# Side chain by side chain: a minibinder for a pentapeptide repeat protein

The target is a pentapeptide repeat-containing protein from Campylobacterales, possibly a single domain of it.

Target sequence: MFKTNDYWEEEFTEYKDKYLDAIYFDNCTFIKCDFSKTVFDNCKFTECTFINCDLSLAKLKSCTFNDVNFENSKLLGISWSSCVEPFDVKFDTCNISQNSFHLLDLRKMKFIDSLISDTGFEECNLESAVFHNCSLDQSVFISNNMKKANFETSRNYLIDPKSNDLQKAQFSLPEALSFLSLLPIKLK

Starting minibinder sequence: MTIKEMAESALEKVKSMPAEEAALELISQMADMAGKAARNPGNPEDAGWEDDAQLVADRAFEIMENQ

Modelled complex:
Amino acid sequence: MFKTNDYWEEEFTEYKDKYLDAIYFDNCTFIKCDFSKTVFDNCKFTECTFINCDLSLAKLKSCTFNDVNFENSKLLGISWSSCVEPFDVKFDTCNISQNSFHLLDLRKMKFIDSLISDTGFEECNLESAVFHNCSLDQSVFISNNMKKANFETSRNYLIDPKSNDLQKAQFSLPEALSFLSLLPIKLK
Amino acid sequence: MTIKEMAESALEKVKSMPAEEAALELISQMADMAGKAARNPGNPEDAGWEDDAQLVADRAFEIMENQ
């Protein structure tokens, strides 16, 4: 369906392409697209928005996501680790469960009203990242910089303060009590 | 700053705070204390920091129980 390699200020509705190769999208909107299991190879997205899309199990090879919003979208089982920097993405009302973020600069990134189950953040810079009204059930955080990260409205997180830098991170009760299960103290 | 000094400072600071803020401050300080201990294992100035963490936890639980 995509016939050229450059698109600017276009809207794509109900597209179902399963292989995108070296395509540049600038200020484009994708609506109700089924990109499940799609291979994105060397694609660049700048100022793009995905609305009500399915990208579950998509394979990202050397893709760039610069100022990209995912809204009301399903993105299960994605590894973001092969993406090219800069990486600047917002998730709003998304299911990003079973994702993997590894060695990424995620400073000030926003996860909003999203389901983040069974997702790994490893060796990432999450400084000042915001997790607003998210469920983090069974998600794992290993060796991250999480200074000033905000979890005040999120739930079901279990973050080991011995392997993650939580200085000035923001939490709420009772959710923050989960840290105590990882410390050498008596719990009641 | 030693972990003991962090605990003492946190316990003093929360005396002037509303209960919810105080409990969160104490839990946040326990996370910081654990992180410092992990980054500097075997530091003799921080030996026994687990006892200091328990004091902070006990106070946080006391505050939450009186809500």
């Amino acid at each position: 369906m995509f016939k050229t390699n450059d698109y600017w200020e276009e809207e794509f509705t109900e597209y179902k392409d399963k292989y995108l190769d070296a395509i540049y999208f600038d200020n484009c909107t994708f609506i109700k697209c089924d990109f499940s299991k799609t291979v994105f190879d060397n694609c660049k997205f700048t100022e793009c928005t995905f609305i009500n899309c399915d990208l579950s199990l998509a394979k990202l090879k050397s893709c760039t996501f610069n100022d990209v919003n995912f809204e009301n979208s399903k993105l299960l089982g994605i590894s973001w680790s092969s993406c090219v920097e800069p990486f600047d993405v917002k998730f709003d009302t998304c299911n990003i469960s079973q994702n993997s973020f590894h060695l990424l600069d995620l400073r000030k990134m926003k996860f909003i009203d999203s389901l983040i189950s069974d997702t790994g953040f490893e060796e990432c810079n999450l400084e000042s990242a915001v997790f607003h009204n998210c469920s983090l059930d069974q998600s794992v955080f290993i060796s991250n910089n999480m200074k000033k990260a905000n979890f005040e409205t999120s739930r079901n997180y279990l973050i080991d303060p011995k392997s993650n830098d939580l200085q000035k991170a923001q939490f709420s009760l009772p959710e923050a009590l989960s840290f105590l299960s990882l410390l050498p103290i008596k719990l009641k | 700053m030693t972990i003991k000094e962090m605990a003492e400072s946190a316990l003093e600071k929360v005396k002037s705070m509303p209960a919810e803020e105080a409990a969160l401050e104490l839990i946040s300080q326990m996370a910081d204390m654990a992180g410092k201990a992990a980054r500097n294992p075997g530091n003799p100035e921080d030996a026994g920091w687990e006892d200091d963490a328990q004091l902070v936890a006990d106070r946080a639980f006391e505050i939450m129980e009186n809500q």

Every structure and binding outcome here is predicted by computation, and none has been measured.

## 1. Position 60

Is p.Ala60Leu tolerated without loss of predicted affinity? The binder's Ala60, on helix 3, has no steady contact with the target.

Yes, and predicted affinity even improves greatly over the starting design. Leu60 reaches target Leu180, and the added hydrophobic packing probably explains the gain. Nearby, binder Ala57 gains target Ile185, Phe61 trades target Leu180 for Lys188, and Met64 leaves target Leu173. This candidate becomes the running best.

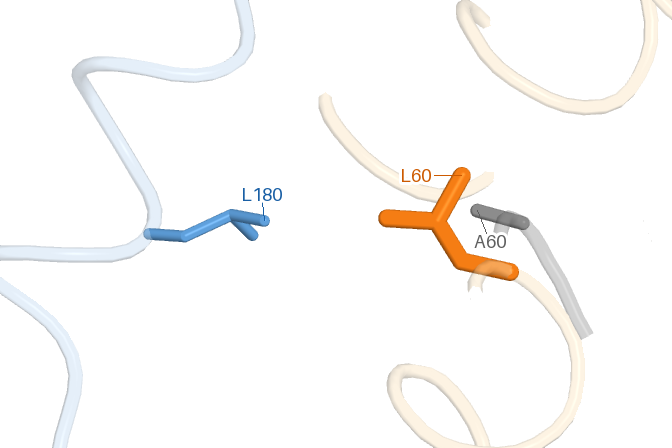
The p.Ala60Leu substitution beside target Leu180, with the old side chain in gray, the new one in orange and the target in blue. These views use one predicted model apiece and draw its polar contacts as dashes; only those that persist from model to model count as bonds in the text.

## 2. Positions 30 and 64

How would p.Met30Tyr/p.Met64Leu change the interaction with the target? Binder Met30, on helix 2, rests against target Leu183, and Met64, on helix 3, against target Leu177.

It is predicted to weaken it severely. The binder has no reliable placement, so there are no new contacts to read. A rigid tyrosine ring may fit poorly where flexible methionine sat, though this pair does not separate the two substitutions.

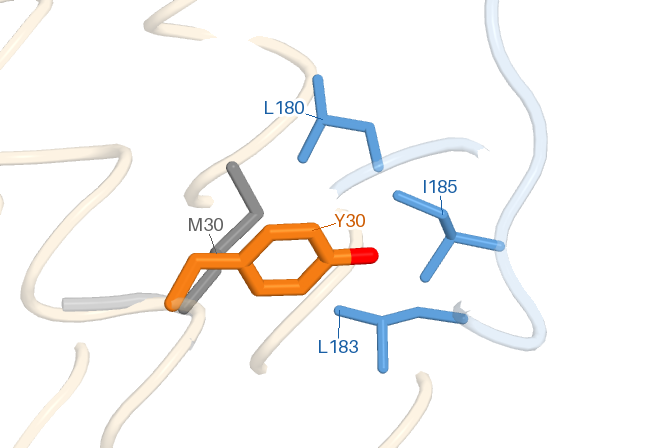
The p.Met30Tyr substitution with target Leu180, Leu183 and Ile185.

## 3. Positions 30, 35 and 53

Does the p.Met30Lys/p.Gly35Phe/p.Ala53Leu candidate outperform the running best at binding? Binder Met30 contacts target Leu183, Gly35 on helix 2 grazes target Pro161 and Lys162, and Ala53 on helix 3 just reaches target Ile185.

No, it is predicted to underperform badly, with no dependable bound arrangement. A charge against leucine or a large ring replacing glycine could each be responsible.

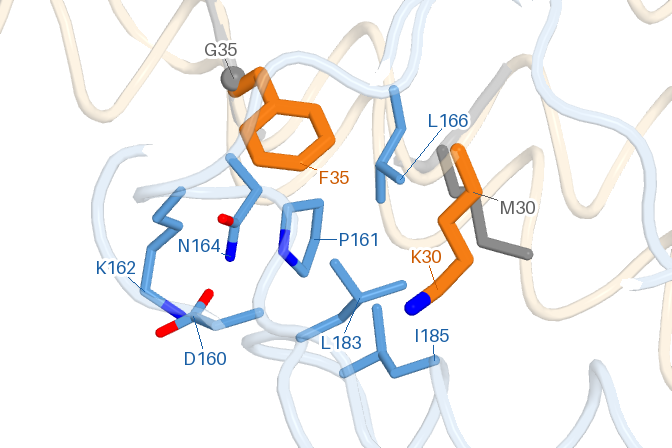
The p.Met30Lys/p.Gly35Phe substitutions laid onto the running best's pose, near target Pro161, Lys162, Leu183 and Ile185.

## 4. Positions 20, 31 and 50

Can I order p.Glu20Asp/p.Ala31Ser/p.Glu50Arg without worrying about losing binding? On the binder's helix 2, Glu20 brushes target Leu173 and Ala31 sits against target Pro161. On helix 3, Glu50 meets target Pro184.

No, predicted binding drops sharply, and no convincing complex emerges. Serine may bring a hydroxyl into a nonpolar spot, and arginine reverses a charge, but the blame cannot be assigned to one substitution.

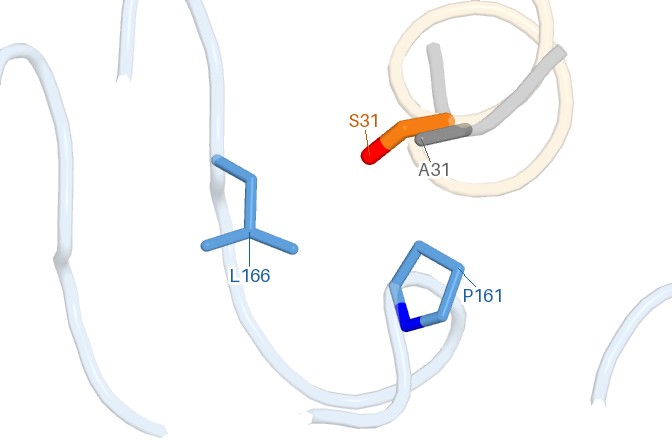
The p.Ala31Ser substitution with target Pro161 and Leu166.

## 5. Positions 32, 34 and 38

Is p.Asp32Leu/p.Ala34Ser/p.Ala38Gln tolerated without loss of predicted affinity? Along the binder's helix 2, Asp32 skims target Leu166 and Gln167, Ala34 lightly meets target Pro161, Lys162 and Leu183, and Ala38 leans on target Lys162.

No, much of the predicted affinity is lost, and the binder's position becomes uncertain. Larger, more polar replacements for the alanines may hinder the helix's close approach, although losing the aspartate could also matter.

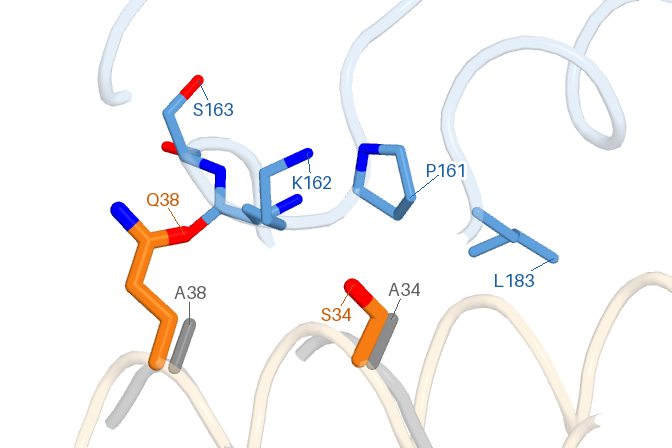
The p.Ala34Ser/p.Ala38Gln substitutions with target Pro161, Lys162, Ser163 and Leu183.

## 6. Positions 60 and 61

How would p.Leu60Ala/p.Phe61Leu change the interaction? On the binder's helix 3, Leu60 touches target Leu180, while Phe61 lies against target Leu187 and Lys188.

It would be expected to weaken it. Ala60 has no steady partner, and Leu61 contacts target Leu180 in place of the ring's partners. Binder Ala57 loses target Ile185, while Met64 regains target Leu173. Undoing the first candidate's substitution is the likely cost, leaving the effect of Leu61 unclear.

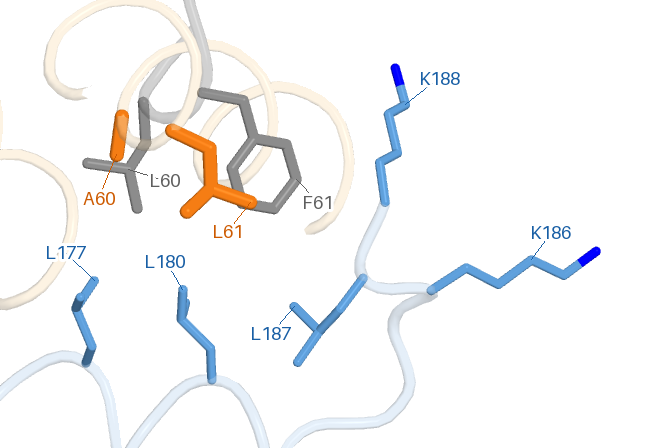
The p.Leu60Ala/p.Phe61Leu substitutions with target Leu177, Leu180, Leu187 and Lys188.

## 7. Position 35

Does the p.Gly35Asp candidate outperform the running best? Binder Gly35 makes only glancing contact with target Pro161 and Lys162.

No, it falls far short in predicted binding and cannot be placed with confidence. A nearby lysine does not guarantee a useful salt bridge. The helix may pass too close to the target to fit a side chain here, which would also agree with the phenylalanine in candidate 3.

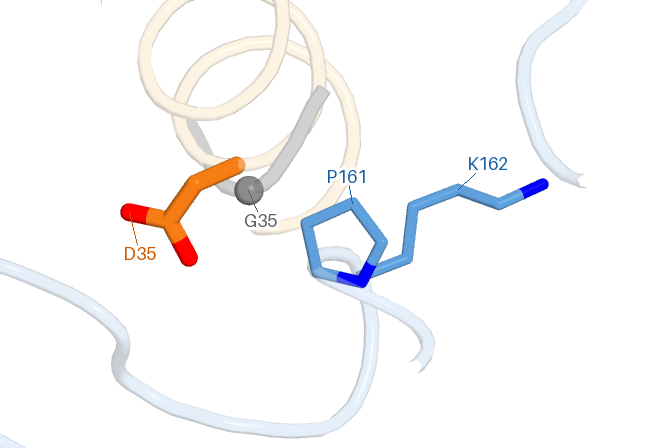
The p.Gly35Asp substitution with target Pro161 and Lys162.

## 8. Position 54

Can I order p.Gln54Ile and expect to keep binding? Binder Gln54, on helix 3, nestles against target Ile185 and Lys186 and forms a hydrogen bond to the backbone of Lys186.

No, computed binding falls steeply, leaving no trustworthy pose. Isoleucine's side chain cannot make that hydrogen bond, which suggests that the bond helps hold this design in place.

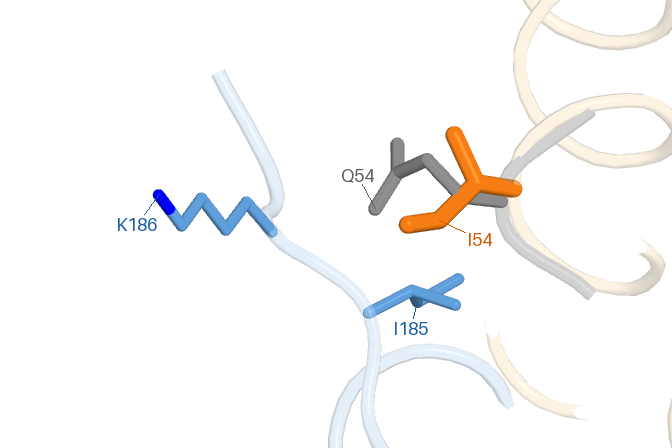
The p.Gln54Ile substitution with target Ile185 and Lys186.

## 9. Positions 30, 31 and 43

Is p.Met30Ile/p.Ala31Ile/p.Asn43Ser tolerated without loss of predicted affinity? Binder Met30 touches target Leu183, Ala31 touches target Pro161, and Asn43, in a loop, has no steady target contact.

Yes, and predicted affinity even improves. Ile31 keeps target Pro161 and adds Leu166, Phe171 and Phe179. Ile30 switches to target Leu180 and Ile185, while Ser43 still has no partner. Elsewhere, binder Ala34 gains target Leu183 and Phe61 gains target Leu180 and Ile185, but Ile27 loses target Phe179 and Leu60 loses target Leu180.

Ile31 filling a hydrophobic pocket is a plausible explanation, though it is not tested alone. All three substitutions pass into the new running best.

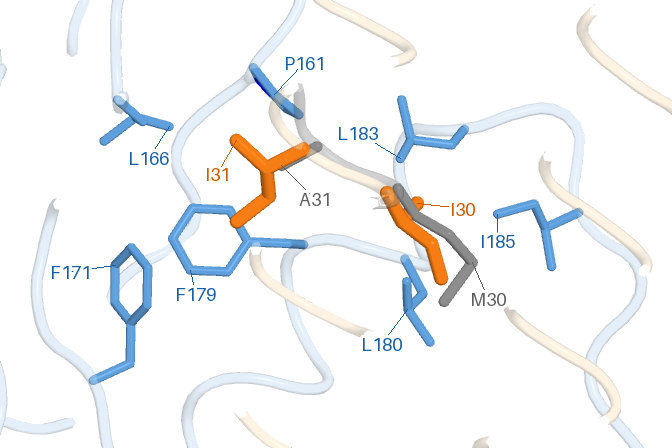
The p.Met30Ile/p.Ala31Ile substitutions with target Pro161, Leu166, Phe171, Phe179, Leu180 and Ile185.

## 10. Positions 30 and 64

How would p.Ile30Met/p.Met64Leu change the interaction? Binder Ile30 sits against target Leu180 and Ile185, and Met64 against target Leu177.

It is predicted to strengthen it. Met30 returns to target Leu183, while Leu64 only grazes target Leu177. Binder Ile27 and Leu60 recover target Phe179 and Leu180 respectively, as Ala34 releases target Leu183 and Phe61 releases target Ile185.

Unbranched methionine may let its neighbors settle better, but either substitution could contribute, and both are carried forward. Since Leu64 is acceptable here, tyrosine becomes the likelier culprit in candidate 2.

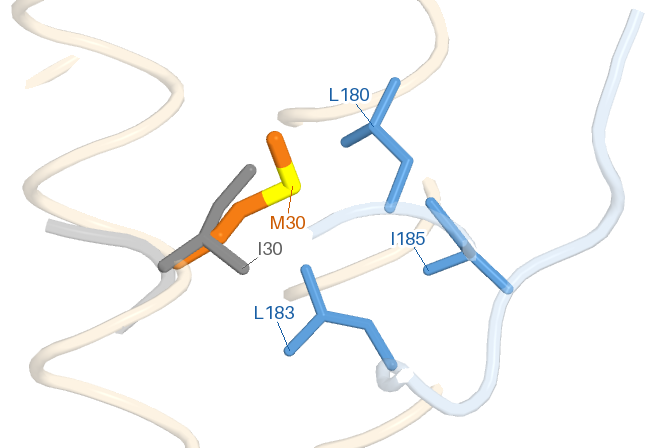
The p.Ile30Met substitution with target Leu180, Leu183 and Ile185.

## 11. Positions 24, 35 and 64

Does the p.Leu24Lys/p.Gly35Ile/p.Leu64Glu candidate outperform the running best? Binder Leu24, on helix 2, presses against target Ser172 and Leu173. Gly35 brushes target Pro161, and Leu64 brushes target Leu177.

No, it underperforms by a wide margin in the prediction, with no credible docked structure. Charges replace leucines that face nonpolar surface, and position 35 again acquires a side chain. Any of these could disrupt the fit.

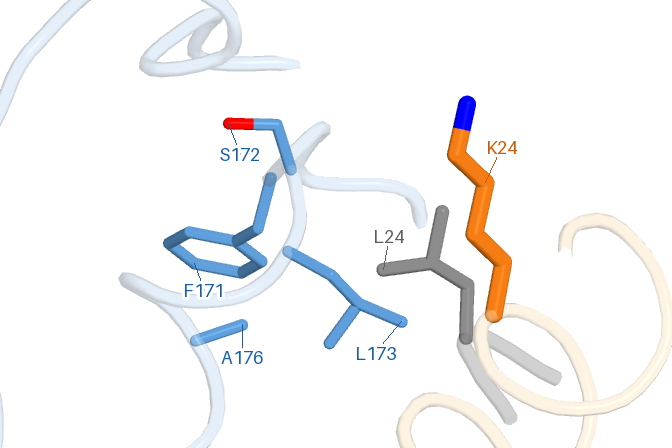
The p.Leu24Lys substitution with target Phe171, Ser172, Leu173 and Ala176.

## 12. Position 34

Can I order p.Ala34Trp without worrying about losing binding? In the running best, Ala34 rests on target Pro161.

No, binding is expected to drop greatly. Trp34 spreads across target Pro161, Lys162, Leu182, Leu183 and Pro184, but binder Glu50 loses its contact with Pro184. The bulky ring may act as a wedge where alanine allows a close fit. Touching more residues does not necessarily make a better interface.

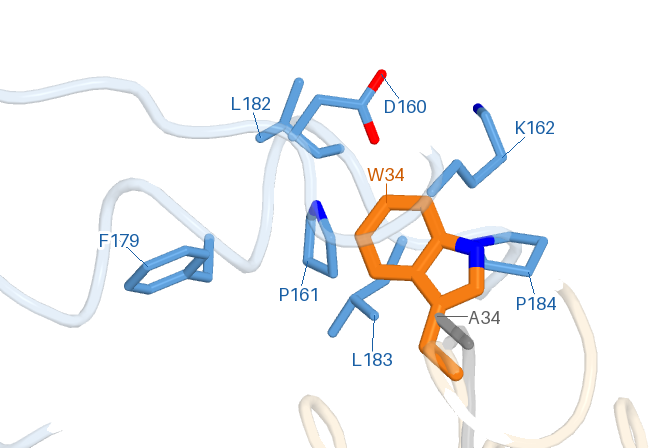
The p.Ala34Trp substitution with target Pro161, Lys162, Leu182, Leu183 and Pro184.

## 13. Positions 30, 54 and 60

Is p.Met30Glu/p.Gln54Ile/p.Leu60Val tolerated without loss of predicted affinity? Binder Met30 and Leu60 contact target Leu183 and Leu180 respectively. Gln54 lies along target Ile185 and Lys186, hydrogen bonding to the latter's backbone.

No, predicted affinity declines. Glu30 lies against target Leu180 and Leu183, Ile54 keeps only target Ile185, and Val60 still reaches target Leu180. Binder Leu64 settles onto target Leu177, while Ala57 loses target Ile185.

A carboxylate among leucines and the missing hydrogen bond are both plausible costs. Unlike candidate 8, this one keeps a modelled pose with Ile54, so the bond seems not to be essential in every background.

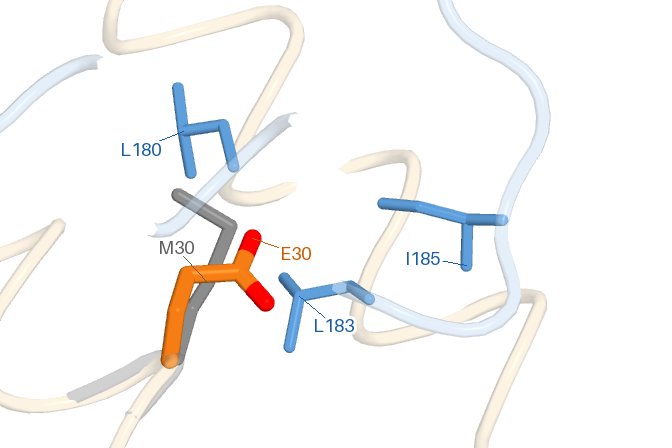
The p.Met30Glu substitution with target Leu180, Leu183 and Ile185.

## 14. Position 34

How would p.Ala34Asp change the interaction? The methyl group of binder Ala34 sits against target Pro161.

It would weaken it, according to the prediction. Asp34 contacts target Lys162 and Leu183 and forms a salt bridge with the lysine, but it also lies close to target Asp160. Repulsion between like charges, plus the cost of stripping water from a carboxylate, may outweigh the bridge.

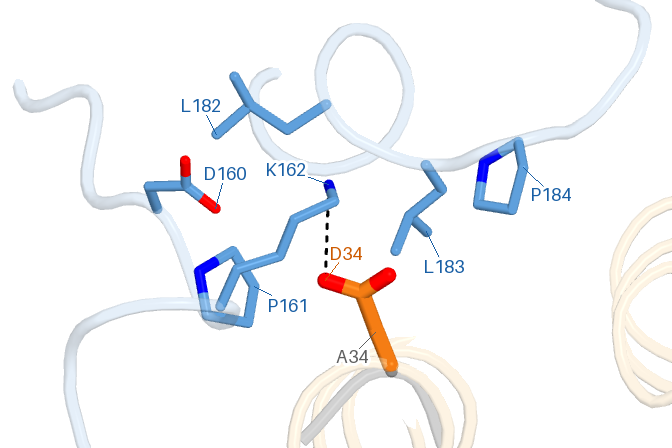
The p.Ala34Asp substitution with target Asp160, Pro161, Lys162 and Leu183.

## 15. Positions 54 and 60

Does the p.Gln54Ala/p.Leu60Arg candidate outperform the running best? Binder Gln54 contacts target Ile185 and Lys186 and supplies the backbone hydrogen bond, while Leu60 covers target Leu180.

No, its predicted binding is far poorer, and its placement is unresolved. Alanine gives up the hydrogen bond and arginine brings charge to a hydrophobic contact. Both may hurt, in unknown shares.

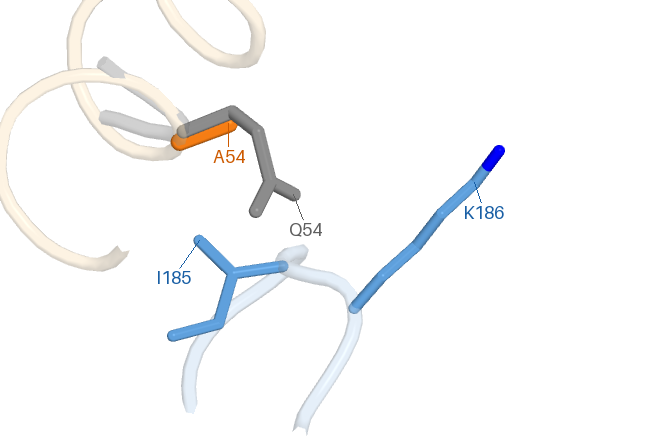
The p.Gln54Ala substitution laid onto the running best's pose, with target Ile185 and Lys186.

## 16. Position 53

Can I order p.Ala53Leu without worrying about losing binding? Binder Ala53 makes only faint contact with target Ile185.

Yes, predicted binding holds about steady. Leu53 lies against target Pro184 and Ile185, and binder Met30 adds target Leu180 and Ile185. The contacts do not explain why no gain follows. The running best keeps Ala53.

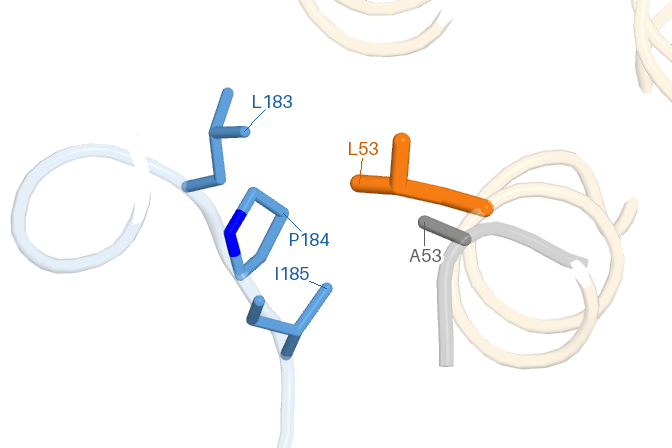
The p.Ala53Leu substitution with target Leu183, Pro184 and Ile185.

## What this target wants from a binder

The best design overall is candidate 10, which is predicted to bind far better than the start and differs from it by p.Ala31Ile/p.Asn43Ser/p.Ala60Leu/p.Met64Leu.

Final sequence: MTIKEMAESALEKVKSMPAEEAALELISQMIDMAGKAARNPGSPEDAGWEDDAQLVADRLFEILENQ

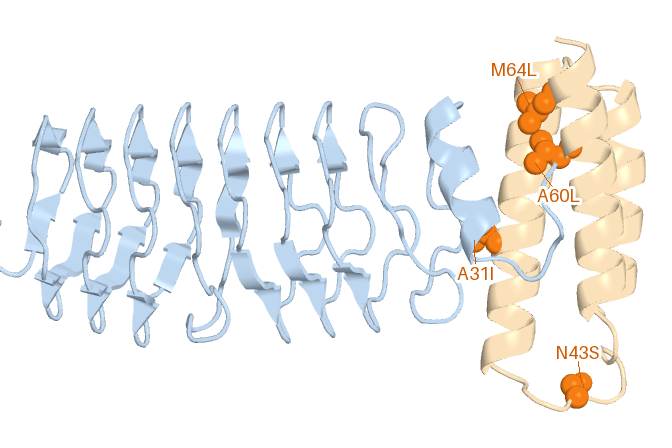
The whole final complex, with the target in pale blue, the binder in pale orange and the side chains that differ from the start as orange spheres.

The predictions favor a largely hydrophobic face across binder helices 2 and 3. Leucine at position 60, against target Leu180, has the clearest support. Isoleucine at 31, among target Pro161, Leu166, Phe171 and Phe179, and methionine at 30, against target Leu183, also look favorable, though their evidence comes from combined substitutions.

Around them, binder Leu24 meets target Ser172 and Leu173, Ile27 meets target Ala176 and Phe179, and Phe61 meets target Leu180, Leu187 and Lys188. Binder Trp49 and Glu50 rest on target Pro184, and Ala57 on target Ile185. The polar contact to preserve is the hydrogen bond from binder Gln54 to the backbone of target Lys186.

Where helix 2 passes target Pro161 and Lys162, the predictions favor small binder residues: alanine at 34, glycine at 35 and, less certainly, alanine at 38. They argue against bulk or negative charge at 34 and 35, even when a salt bridge is on offer. More tentatively, they also disfavor charged side chains at the binder's hydrophobic positions 24, 30 and 60.